# Reading a nanobody interface on a DUF2383 domain, one mutant at a time

## The surface being covered

The surface in question is a mostly helical face of a DUF2383 domain-containing protein. It has a greasy, aromatic middle, and its rim is crowded with arginines, glutamates and aspartates. A nanobody lies across it, using all three of its CDR loops. Everything said here about structure or binding comes from computation, not from measurement, so whether any of these designs really binds is unknown.

Target sequence: MKYSEKISNRLNNLLTRTYDAEKGYKLAQDKVDNPTVKKFLADKVQQRYNFGHELKKEIQTFGELPEKGGSIKGDLHRTWMNFTTTFTSDDTERILEEVERGEKASLEEYNEIINDDDMALAPSTENMLKKHRNEIKEALNNAKTYEEAVS

Starting nanobody: QVQLVESGGGLVQAGGSLRLSCAASERTSSIDIMGWFRQAPGKEREFVAAIELRDGITDYADSVKGRFTISRDNNKNTISLQMNSLKPEDTAVYYCAALDHLLFGIGEYAFKHWGQGTQVTVSS

The two are predicted to dock like this:
């Protein structure tokens, strides 16, 4: 497999996860009544939208085709919708805990690529991934802070 | 860190029943969802059933709805899959899986914890 295909497959995995996180943040935003937390969540919807555009652009630079949607398909999409009905506006702490768990998973996924000694990253790719990772780490810390404030 | 161990697989005739169990190691308090996937030879792994552990809400793939029932025993960190009216098409390796976050999607890649699998064979 060519390098361009290998790196683009990994970037497409992140892109798919980015679409999922954008949907997750939007659902969380709709469920939360606290205006400070709602604004934080809205900012993260926009952040993930921007991450998606940057990932698509990088994939296209390698001459590859970006994924068009998230990873939740078929029966799992219905299942996800059904399970997220358990999120309610009177349990903002639970919603923020879910943000933290999701952001921790996102950090791990970015670090798996950034720290992979067998994958040489072009400077533009490495810089983009590190920028995303740093913003995800900040979002995680902010979510922890908001969780403490509402608990 | 979570370890999942399946049991209960075997050989059964079409129309029969089988009950699978999956035991999780300690510290399932961080797990949001447990479920079952299956993979037949030469095919992609597919979703079977899942249960959300906080409220006990369940969901099923269309192909098994009405025949399979997922249940939980939180005291033993165990889920079960009761499989009734089995068909040869249900022949597969069945995998238990667990997910420690829900909000950012539950696509197969999001399940971080997987069992070794247990064979279910349904003879015609």
């Amino acid at each position: 497999m060519k390098y361009s295909e290998k790196i683009s497959n990994r970037l497409n995995n992140l892109l798919t996860r980015t679409y999922d996180a954008e949907k997750g943040y939007k659902l969380a935003q709709d469920k939360v009544d606290n205006p400070t937390v709602k604004k934080f969540l809205a900012d993260k919807v926009q952040q993930r939208y921007n991450f998606g555009h940057e990932l698509k652009k990088e994939i296209q630079t390698f001459g590859e085709l970006p994924e068009k949607g998230g990873s939740i398909k078929g029966d799992l999409h219905r299942t996800w919708m059904n399970f997220t009905t358990t999120f309610t506006s009177d349990d903002t702490e639970r919603i923020l805990e879910e943000v933290e768990r999701g952001e921790k998973a996102s950090l791990e996924e970015y670090n798996e690529i950034i720290n992979d000694d067998d994958m040489a990253l072009a400077p533009s790719t490495e810089n983009m991934l590190k920028k995303h990772r740093n913003e995800i780490k900040e979002a995680l810390n902010n979510a922890k802070t908001y969780e403490e404030a509402v608990s | 860190q979570v370890q999942l161990v399946e049991s209960g697989g075997g050989l059964v005739q079409a129309g029969g029943s089988l009950r699978l169990s999956c035991a999780a190691s300690e510290r399932t308090s961080s797990i949001d969802i447990m479920g079952w996937f299956r993979q037949a030879p030469g095919k992609e792994r597919e979703f079977v059933a899942a249960i959300e552990l906080r409220d006990g809400i369940t969901d099923y793939a269309d192909s098994v709805k009405g025949r399979f029932t997922i249940s939980r025993d939180n005291n033993k960190n165990t889920i079960s899959l009761q499989m009734n009216s089995l068909k040869p098409e249900d022949t597969a390796v069945y995998y238990c899986a667990a997910l420690d976050h829900l909000l950012f999607g539950i696509g197969e890649y999001a399940f971080k914890h997987w069992g070794q699998g247990t064979q279910v064979t349904v003879s015609s």

Numbering simply runs along each chain as shown, so it is not an antibody numbering scheme.

In the starting model, the binder's CDR3 does most of the greasy work. Its Leu102, Leu103, Phe104 and Ile106 sit against target residues that include Ala21, Tyr25, Leu76, Trp80, Phe83 and Phe87. CDR2 runs past the target's Phe83 and Thr86, with acidic and basic side chains facing the target's Arg78, Asp91 and Arg94. CDR1 sits near the target's Glu98 and Arg101. Each mutant below is compared with the working design, which at first is this starting nanobody.

## Where CDR2 and CDR3 meet the helices

Consequence of Arg54→His/Leu103→Phe: much weaker predicted binding, so the working design stays. Binder Arg54 (CDR2) pairs with the target's Asp91, and binder Leu103 (CDR3) nestles among the target's Gly24, Ala28, Phe87, Glu98 and Val99. The model cannot settle on how the mutant docks, so there are no new contacts to read. A larger ring may be hard to fit where Leu103 sits, but the two substitutions are not separated.

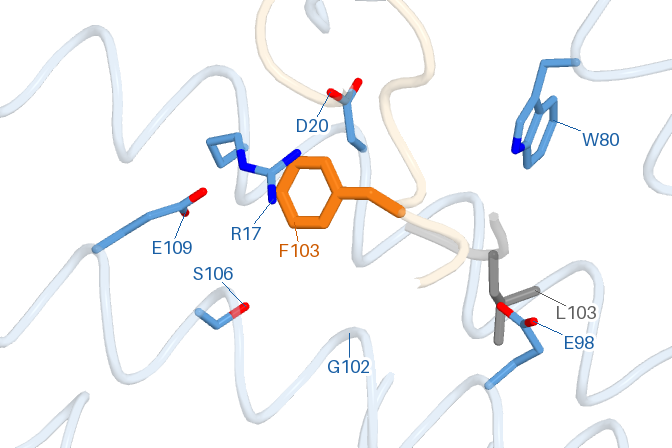
Leu103→Phe laid onto the earlier design's pose, with the old side chain gray, the new one orange and target residues such as Trp80, Glu98 and Gly102 blue. These views use one predicted model apiece and draw its polar contacts as dashes; only those that persist from model to model count as bonds in the text.

Modeling suggests that, upon Ile57→Thr/Ala110→Asp, the binder loses a great deal of affinity for the target, and the substitutions are dropped. Binder Ile57 in CDR2 lies against the target's Phe83 and Thr86, while binder Ala110 in CDR3 only grazes the target's Arg17. Again the mutant has no dependable docked model. Threonine is smaller and more polar than isoleucine, which probably suits Phe83 less, though the new aspartate could equally be to blame.

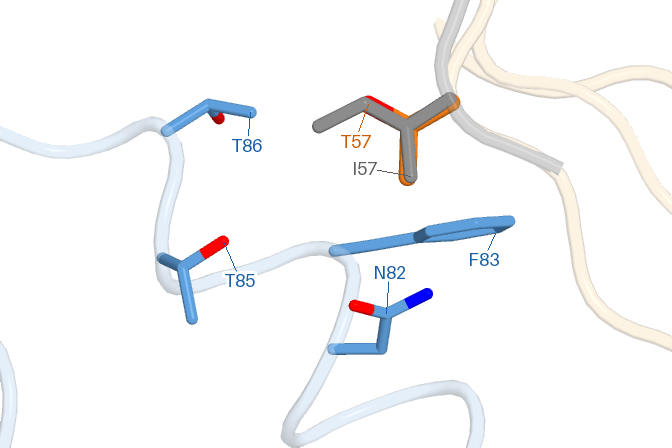
Ile57→Thr laid onto the earlier design's pose, near the target's Asn82, Phe83 and Thr86.

Note on Asp100→Arg: predicted binding goes down sharply, and the working design is unchanged. Binder Asp100 is in CDR3, where it makes only slight contact with the target's Arg101. No trustworthy pose comes back for the mutant. The likely problem is charge, since the substitution brings a positive side chain towards an arginine.

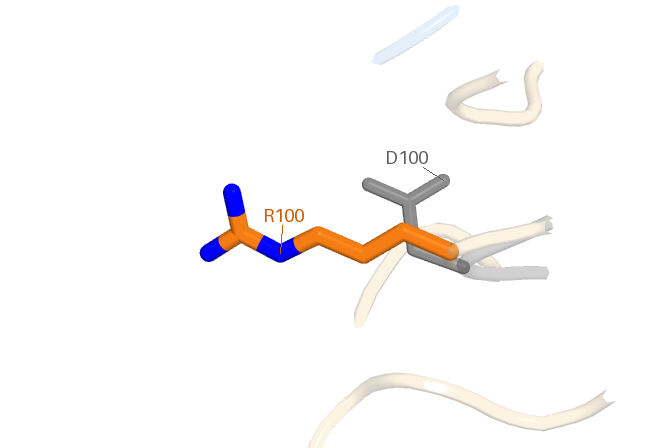
Asp100→Arg laid onto the earlier design's pose, where no target residue is close enough to be drawn.

So, Thr58→Ile/Glu108→Ala versus the working design: the mutant is predicted to bind far more weakly, and it goes no further. Binder Thr58 (CDR2) hydrogen-bonds through its backbone to the target's Asn82. Binder Glu108 (CDR3) has only a glancing contact with the target's Leu76. Those modest contacts don't explain so large a drop, and the mutant's docking is too uncertain to help.

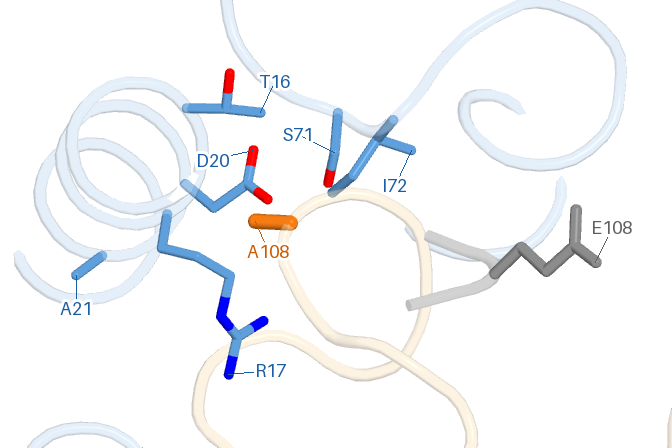
Glu108→Ala of the binder laid onto the earlier design's pose, near the target's Arg17, Asp20, Ser71 and Ile72.

The Asp55→Arg/Asp100→Thr mutant is predicted to bind less strongly, so the starting nanobody remains the working design. Here the pose is readable. Binder Asp55 in CDR2 rests on the target's Thr86. Its arginine replacement hydrogen-bonds to the backbone of Thr86 and pairs with the target's Asp91, but it also comes near the target's Arg94. Meanwhile, the neighboring binder Arg54 loses its own salt bridge with Asp91 and ends up near the target's Arg101. Binder residue 100 grazes Arg101 before and after. A plausible reading is that two adjacent arginines compete for one aspartate among like charges.

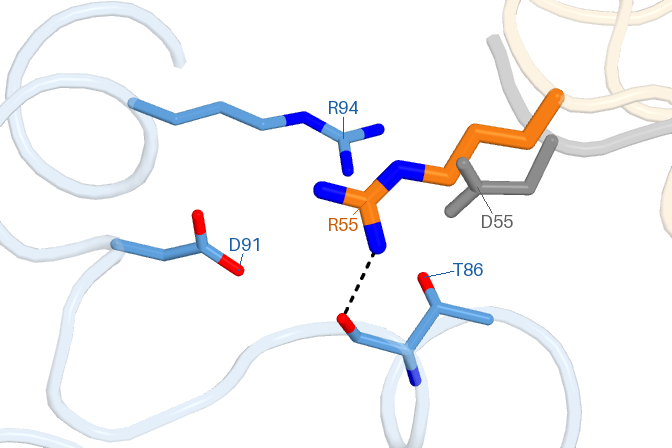
Asp55→Arg beside the target's Thr86, Asp91 and Arg94.

## CDR1 opposite Glu98 and Arg101

Consequence of Asp32→Ala: stronger predicted binding, and this mutant becomes the working design. Binder Asp32 in CDR1 has mixed company, with a salt bridge to the target's Arg101 but a like charge nearby in the target's Glu98. Alanine gives up both and only brushes Arg101. The inference is that relief from Glu98 is worth more than the lost salt bridge. Elsewhere, the backbones of binder Asp100 and Tyr109 gain hydrogen bonds to the target's Arg101 and Arg17.

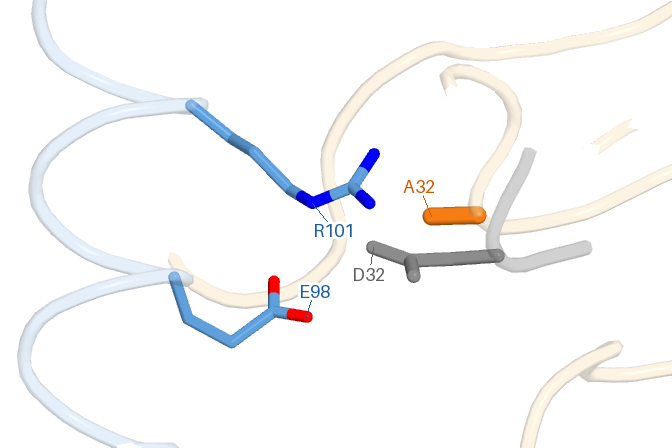
Asp32→Ala in CDR1, with the target's Glu98 and Arg101.

Modeling suggests that, upon Ala32→Leu, the binder loses much of its affinity for the target, so alanine stays. Leucine is neutral too, and it makes more contact with the target's Arg101 than alanine does. However, binder Arg54 loses its salt bridge with the target's Asp91. Size is the likely difference: the spot seems to accept a small neutral side chain but not a bulky one.

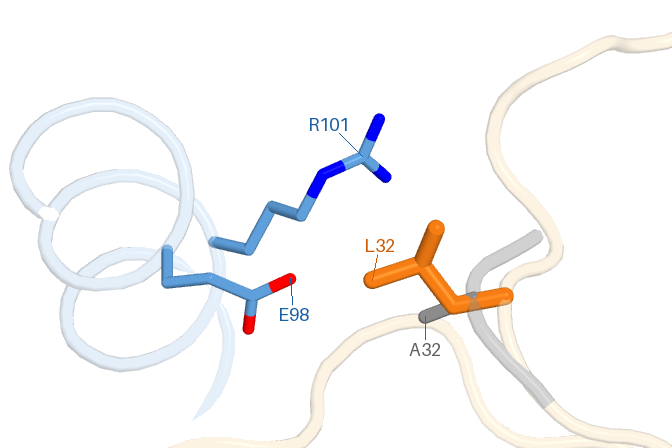
Ala32→Leu in CDR1, with the target's Glu98 and Arg101.

## Along CDR3, from residue 100 to residue 106

Note on Asp100→Ser: predicted binding stays put, and the working design keeps its aspartate. Binder residue 100 hydrogen-bonds to the target's Arg101 through its backbone, and it does so with either side chain. That probably explains why the swap costs so little. The negative charge does not appear to be essential here.

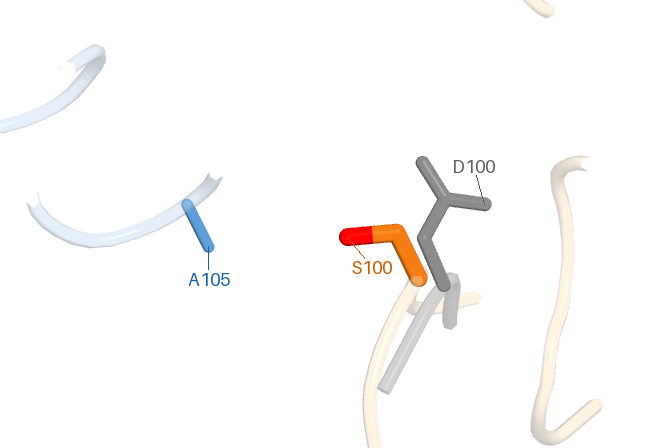
Asp100→Ser in CDR3, near the target's Ala105.

So, Ile57→Asn/Phe104→His versus the working design: the mutant is predicted to bind more weakly and is set aside. In CDR2, asparagine still touches the target's Phe83 but loses Thr86. In CDR3, histidine keeps all the neighbors of binder Phe104, namely the target's Ala21, Tyr25, Gly102 and Glu103. Both substitutions put a more polar side chain into a largely greasy contact, which may be the cost, but their shares can't be told apart.

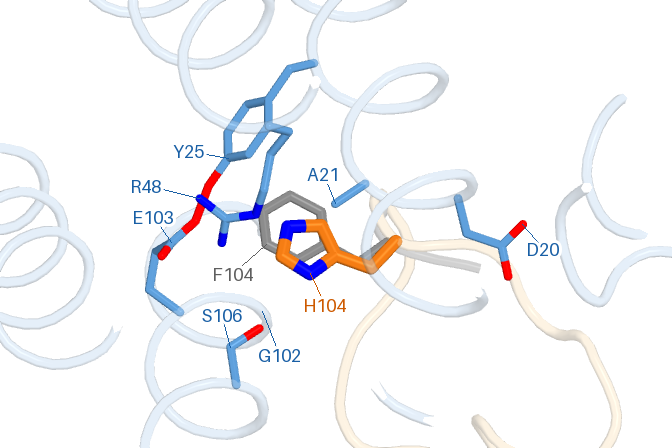
Phe104→His in CDR3, among the target's Ala21, Tyr25, Gly102 and Glu103.

The Ile106→Gln mutant is predicted to bind far less strongly, and the working design stands. Binder Ile106 in CDR3 fills a space between the target's Leu76, Thr79 and Trp80. Glutamine keeps only Trp80. Binder Arg54 also loses its salt bridge with the target's Asp91, and binder Leu103 loses touch with the target's Gly24. This is a single substitution, so the loss belongs to it. Most likely, a polar side chain is a poor replacement for a greasy one here.

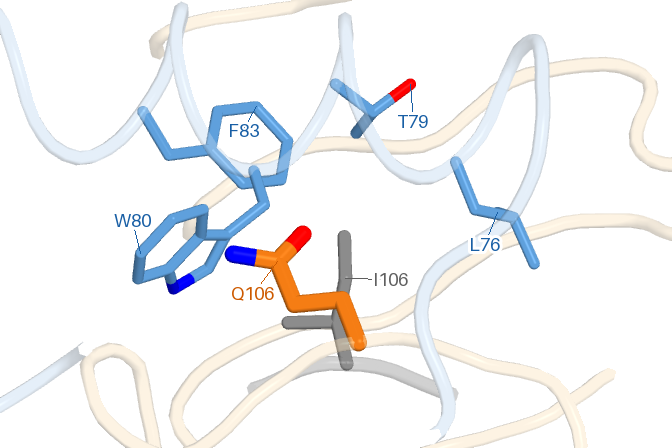
Ile106→Gln in CDR3, near the target's Leu76, Thr79, Trp80 and Phe83.

## CDR2 and the Ser71 corner

Consequence of Ile51→Thr/Asp59→Ile: much weaker predicted binding, with nothing carried forward. Both positions are in CDR2. Binder residue 51 just skims the target's Phe83 with either side chain. Binder Asp59 does far more, with a salt bridge to the target's Arg78 and hydrogen bonds to the target's Thr79 and Asn82. Isoleucine still lies against Thr79, Asn82 and Phe83 but makes none of those polar contacts. Their loss is the likelier cause, though the pair was changed together.

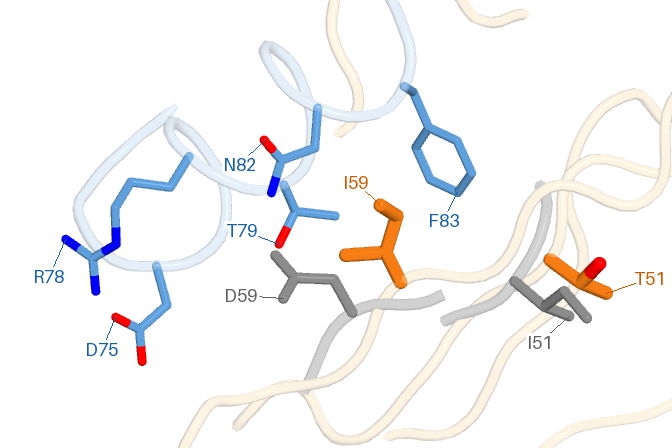
Ile51→Thr and Asp59→Ile in CDR2, near the target's Arg78, Thr79, Asn82 and Phe83.

Modeling suggests that, upon Ile51→Glu/Gly107→Pro, the binder gains affinity for the target, so both substitutions enter the working design. Neither does much directly. Glutamate at 51 still only skims the target's Phe83, and proline at 107 in CDR3 lightly touches the target's Arg17, Asp20, Ser71 and Leu76. The changes show up nearby: binder Asp59 and Ile106 now reach Phe83, and binder Tyr109 hydrogen-bonds to Asp20. The contacts don't say which substitution matters.

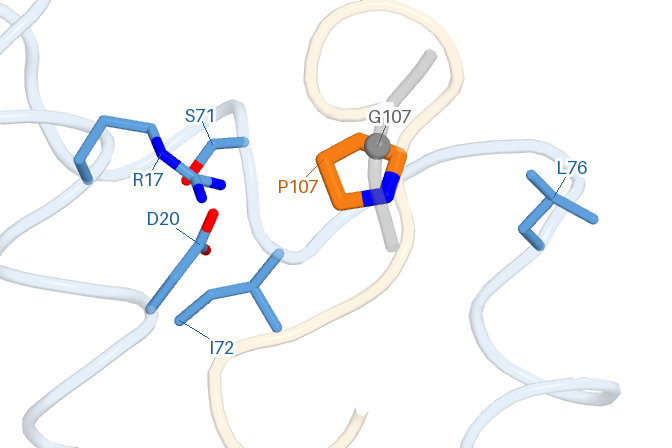
Gly107→Pro in CDR3, near the target's Arg17, Asp20, Ser71 and Leu76.

Note on Pro107→Ser: predicted binding goes down, and proline is kept. This is a puzzle on contacts alone. Serine hydrogen-bonds to the target's Ser71 and sits closer against it, whereas proline makes only light contacts. Binder Asp59 also regains a hydrogen bond to the backbone of the target's Thr79. The listed contacts improve while the prediction worsens, so they don't explain the result.

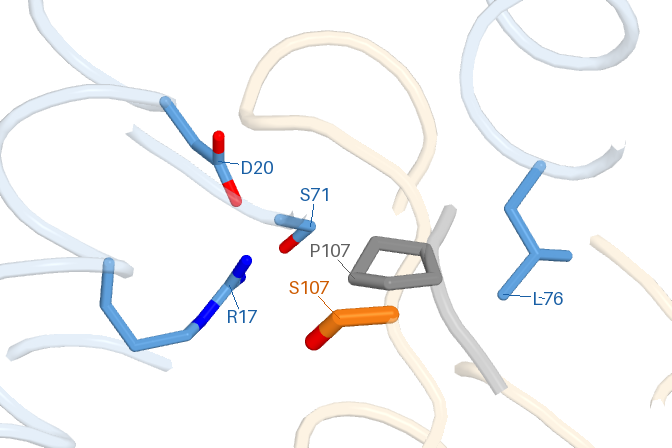
Pro107→Ser in CDR3, near the target's Arg17, Asp20, Ser71 and Leu76.

## Around the target's Phe83, Arg94 and Arg101

So, Glu52→Ala/Leu102→Phe versus the working design: the mutant is predicted to bind more weakly and is not kept. Binder Glu52 in CDR2 touches the target's Phe83 and forms a salt bridge with the target's Arg94; alanine keeps only the first. At 102 in CDR3, phenylalanine reproduces leucine's contacts with the target's Trp80, Phe83, Thr84, Phe87 and Glu98. The missing charge opposite Arg94 is therefore the more visible suspect, but not a proven one.

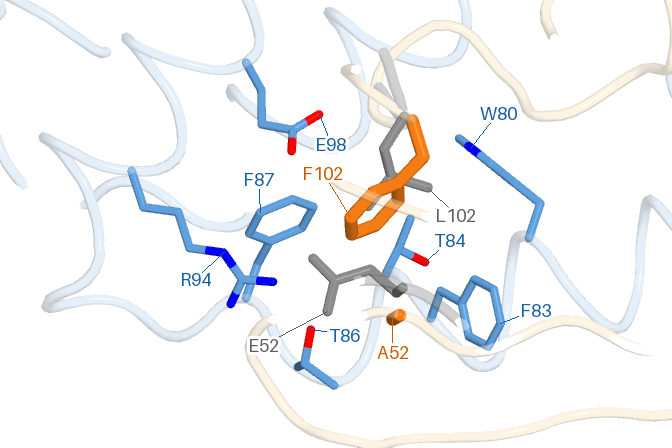
Glu52→Ala and Leu102→Phe, near the target's Trp80, Phe83, Phe87 and Arg94.

The Phe104→Tyr/Lys112→Arg mutant is predicted to bind much less strongly, so the working design is unchanged. Both positions are in CDR3. Tyrosine gains hydrogen bonds to the target's Tyr25 and Glu103. Arginine keeps the salt bridge that binder Lys112 makes with the target's Glu112, but loses the one with the target's Glu108 and comes near the target's Arg17. That like charge may hurt, yet the contacts alone don't account for so large a fall.

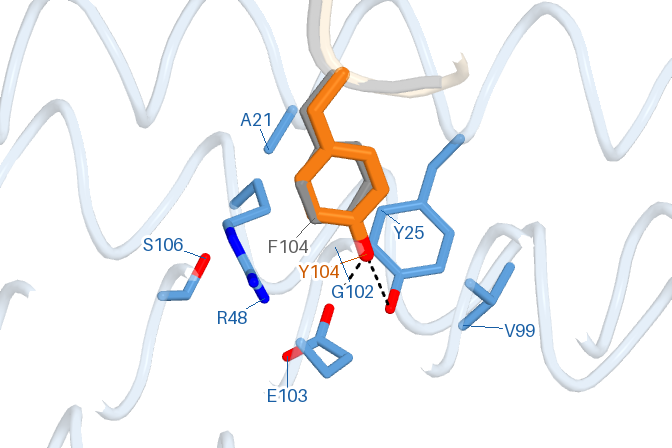
Phe104→Tyr in CDR3, near the target's Ala21, Tyr25, Gly102 and Glu103.

Consequence of Asp55→Asn/Pro107→Tyr: weaker predicted binding, and neither substitution is kept. In the working design, binder Asp55 hydrogen-bonds to the target's Thr86 and pairs with the target's Arg94. Asparagine, which has no charge, only rests on Thr86. Tyrosine at 107 lies against the target's Asp20 and Ser71, but binder Ile106 loses the target's Leu76. The lost charge pairing is a reasonable suspect, with the bulky tyrosine as another.

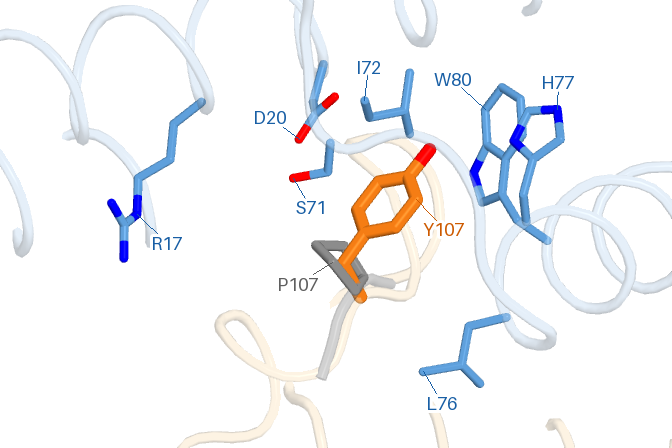
Pro107→Tyr in CDR3, near the target's Asp20, Ser71, Leu76 and Trp80.

Modeling suggests that, upon Asp59→Gln, the binder loses affinity for the target, so aspartate stays. Glutamine still sits against the target's Thr79 and Phe83, but the hydrogen bonds to the target's Thr79 and Asn82 are gone. With only this position changed, their loss is the likely reason. A polar side chain is evidently not enough if it is longer and uncharged.

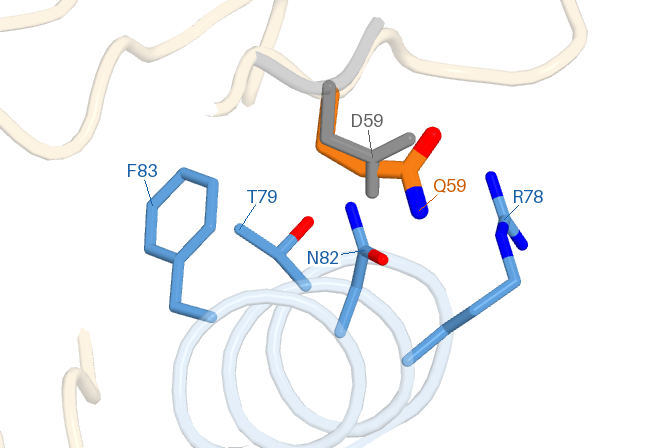
Asp59→Gln in CDR2, near the target's Arg78, Thr79, Asn82 and Phe83.

Note on Ala32→Pro/Ala50→Asp: predicted binding goes down steeply, and the working design holds. Binder Ala32 in CDR1 only grazes the target's Arg101, while binder Ala50 in CDR2 lies against the target's Phe83. The mutant's docking can't be modeled with any assurance. A charged side chain facing an aromatic ring is one likely fault, but the proline can't be cleared.

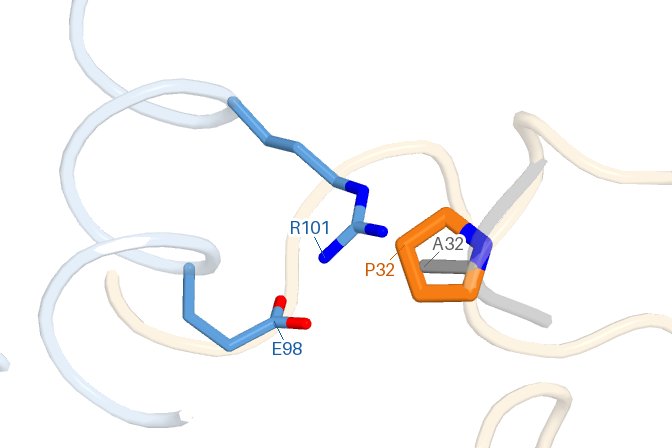
Ala32→Pro laid onto the earlier design's pose, near the target's Glu98 and Arg101.

The best design overall is therefore the starting nanobody with Asp32→Ala, Ile51→Glu and Gly107→Pro, and it is predicted to bind far better than the start.

Final design: QVQLVESGGGLVQAGGSLRLSCAASERTSSIAIMGWFRQAPGKEREFVAAEELRDGITDYADSVKGRFTISRDNNKNTISLQMNSLKPEDTAVYYCAALDHLLFGIPEYAFKHWGQGTQVTVSS

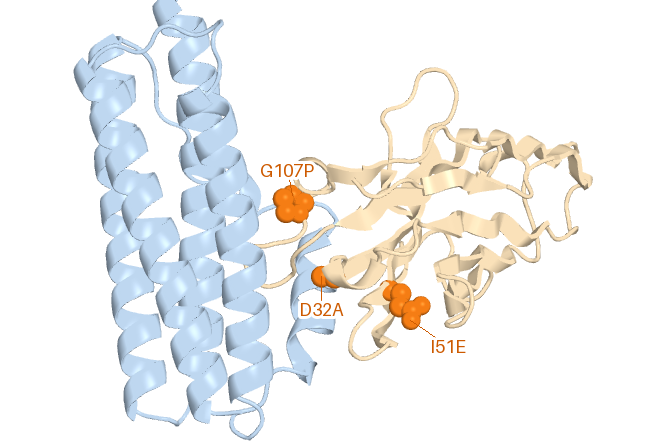
The whole final complex, with the target pale blue, the binder pale orange and the side chains that differ from the start shown as orange spheres.

## What this target wants from a binder

The predictions favor a greasy CDR3 core against the target's Leu76, Trp80, Phe83 and Phe87. Binder Ile106 is the clearest case, since a polar replacement alone is predicted to be very costly. Leu102, Leu103, Phe104 and, in CDR2, Ile57 look best left as they are, although each was changed only alongside another residue.

Around that core, the predictions favor acidic side chains facing the target's arginines and polar groups. Binder Asp59 has the firmest support: glutamine alone is predicted to do worse there, and so is isoleucine, though that came with a second substitution. Asp55 and Glu52, near the target's Arg94, fit the same pattern with less certainty.

Near the target's Glu98 and Arg101, the predictions favor something small and neutral at binder position 32, where alanine comes out ahead of both aspartate and leucine. Position 100 tolerates aspartate or serine, but arginine is best avoided. Proline at 107 is favored over serine, for reasons the contacts don't reveal, while the value of glutamate at 51 remains untested on its own.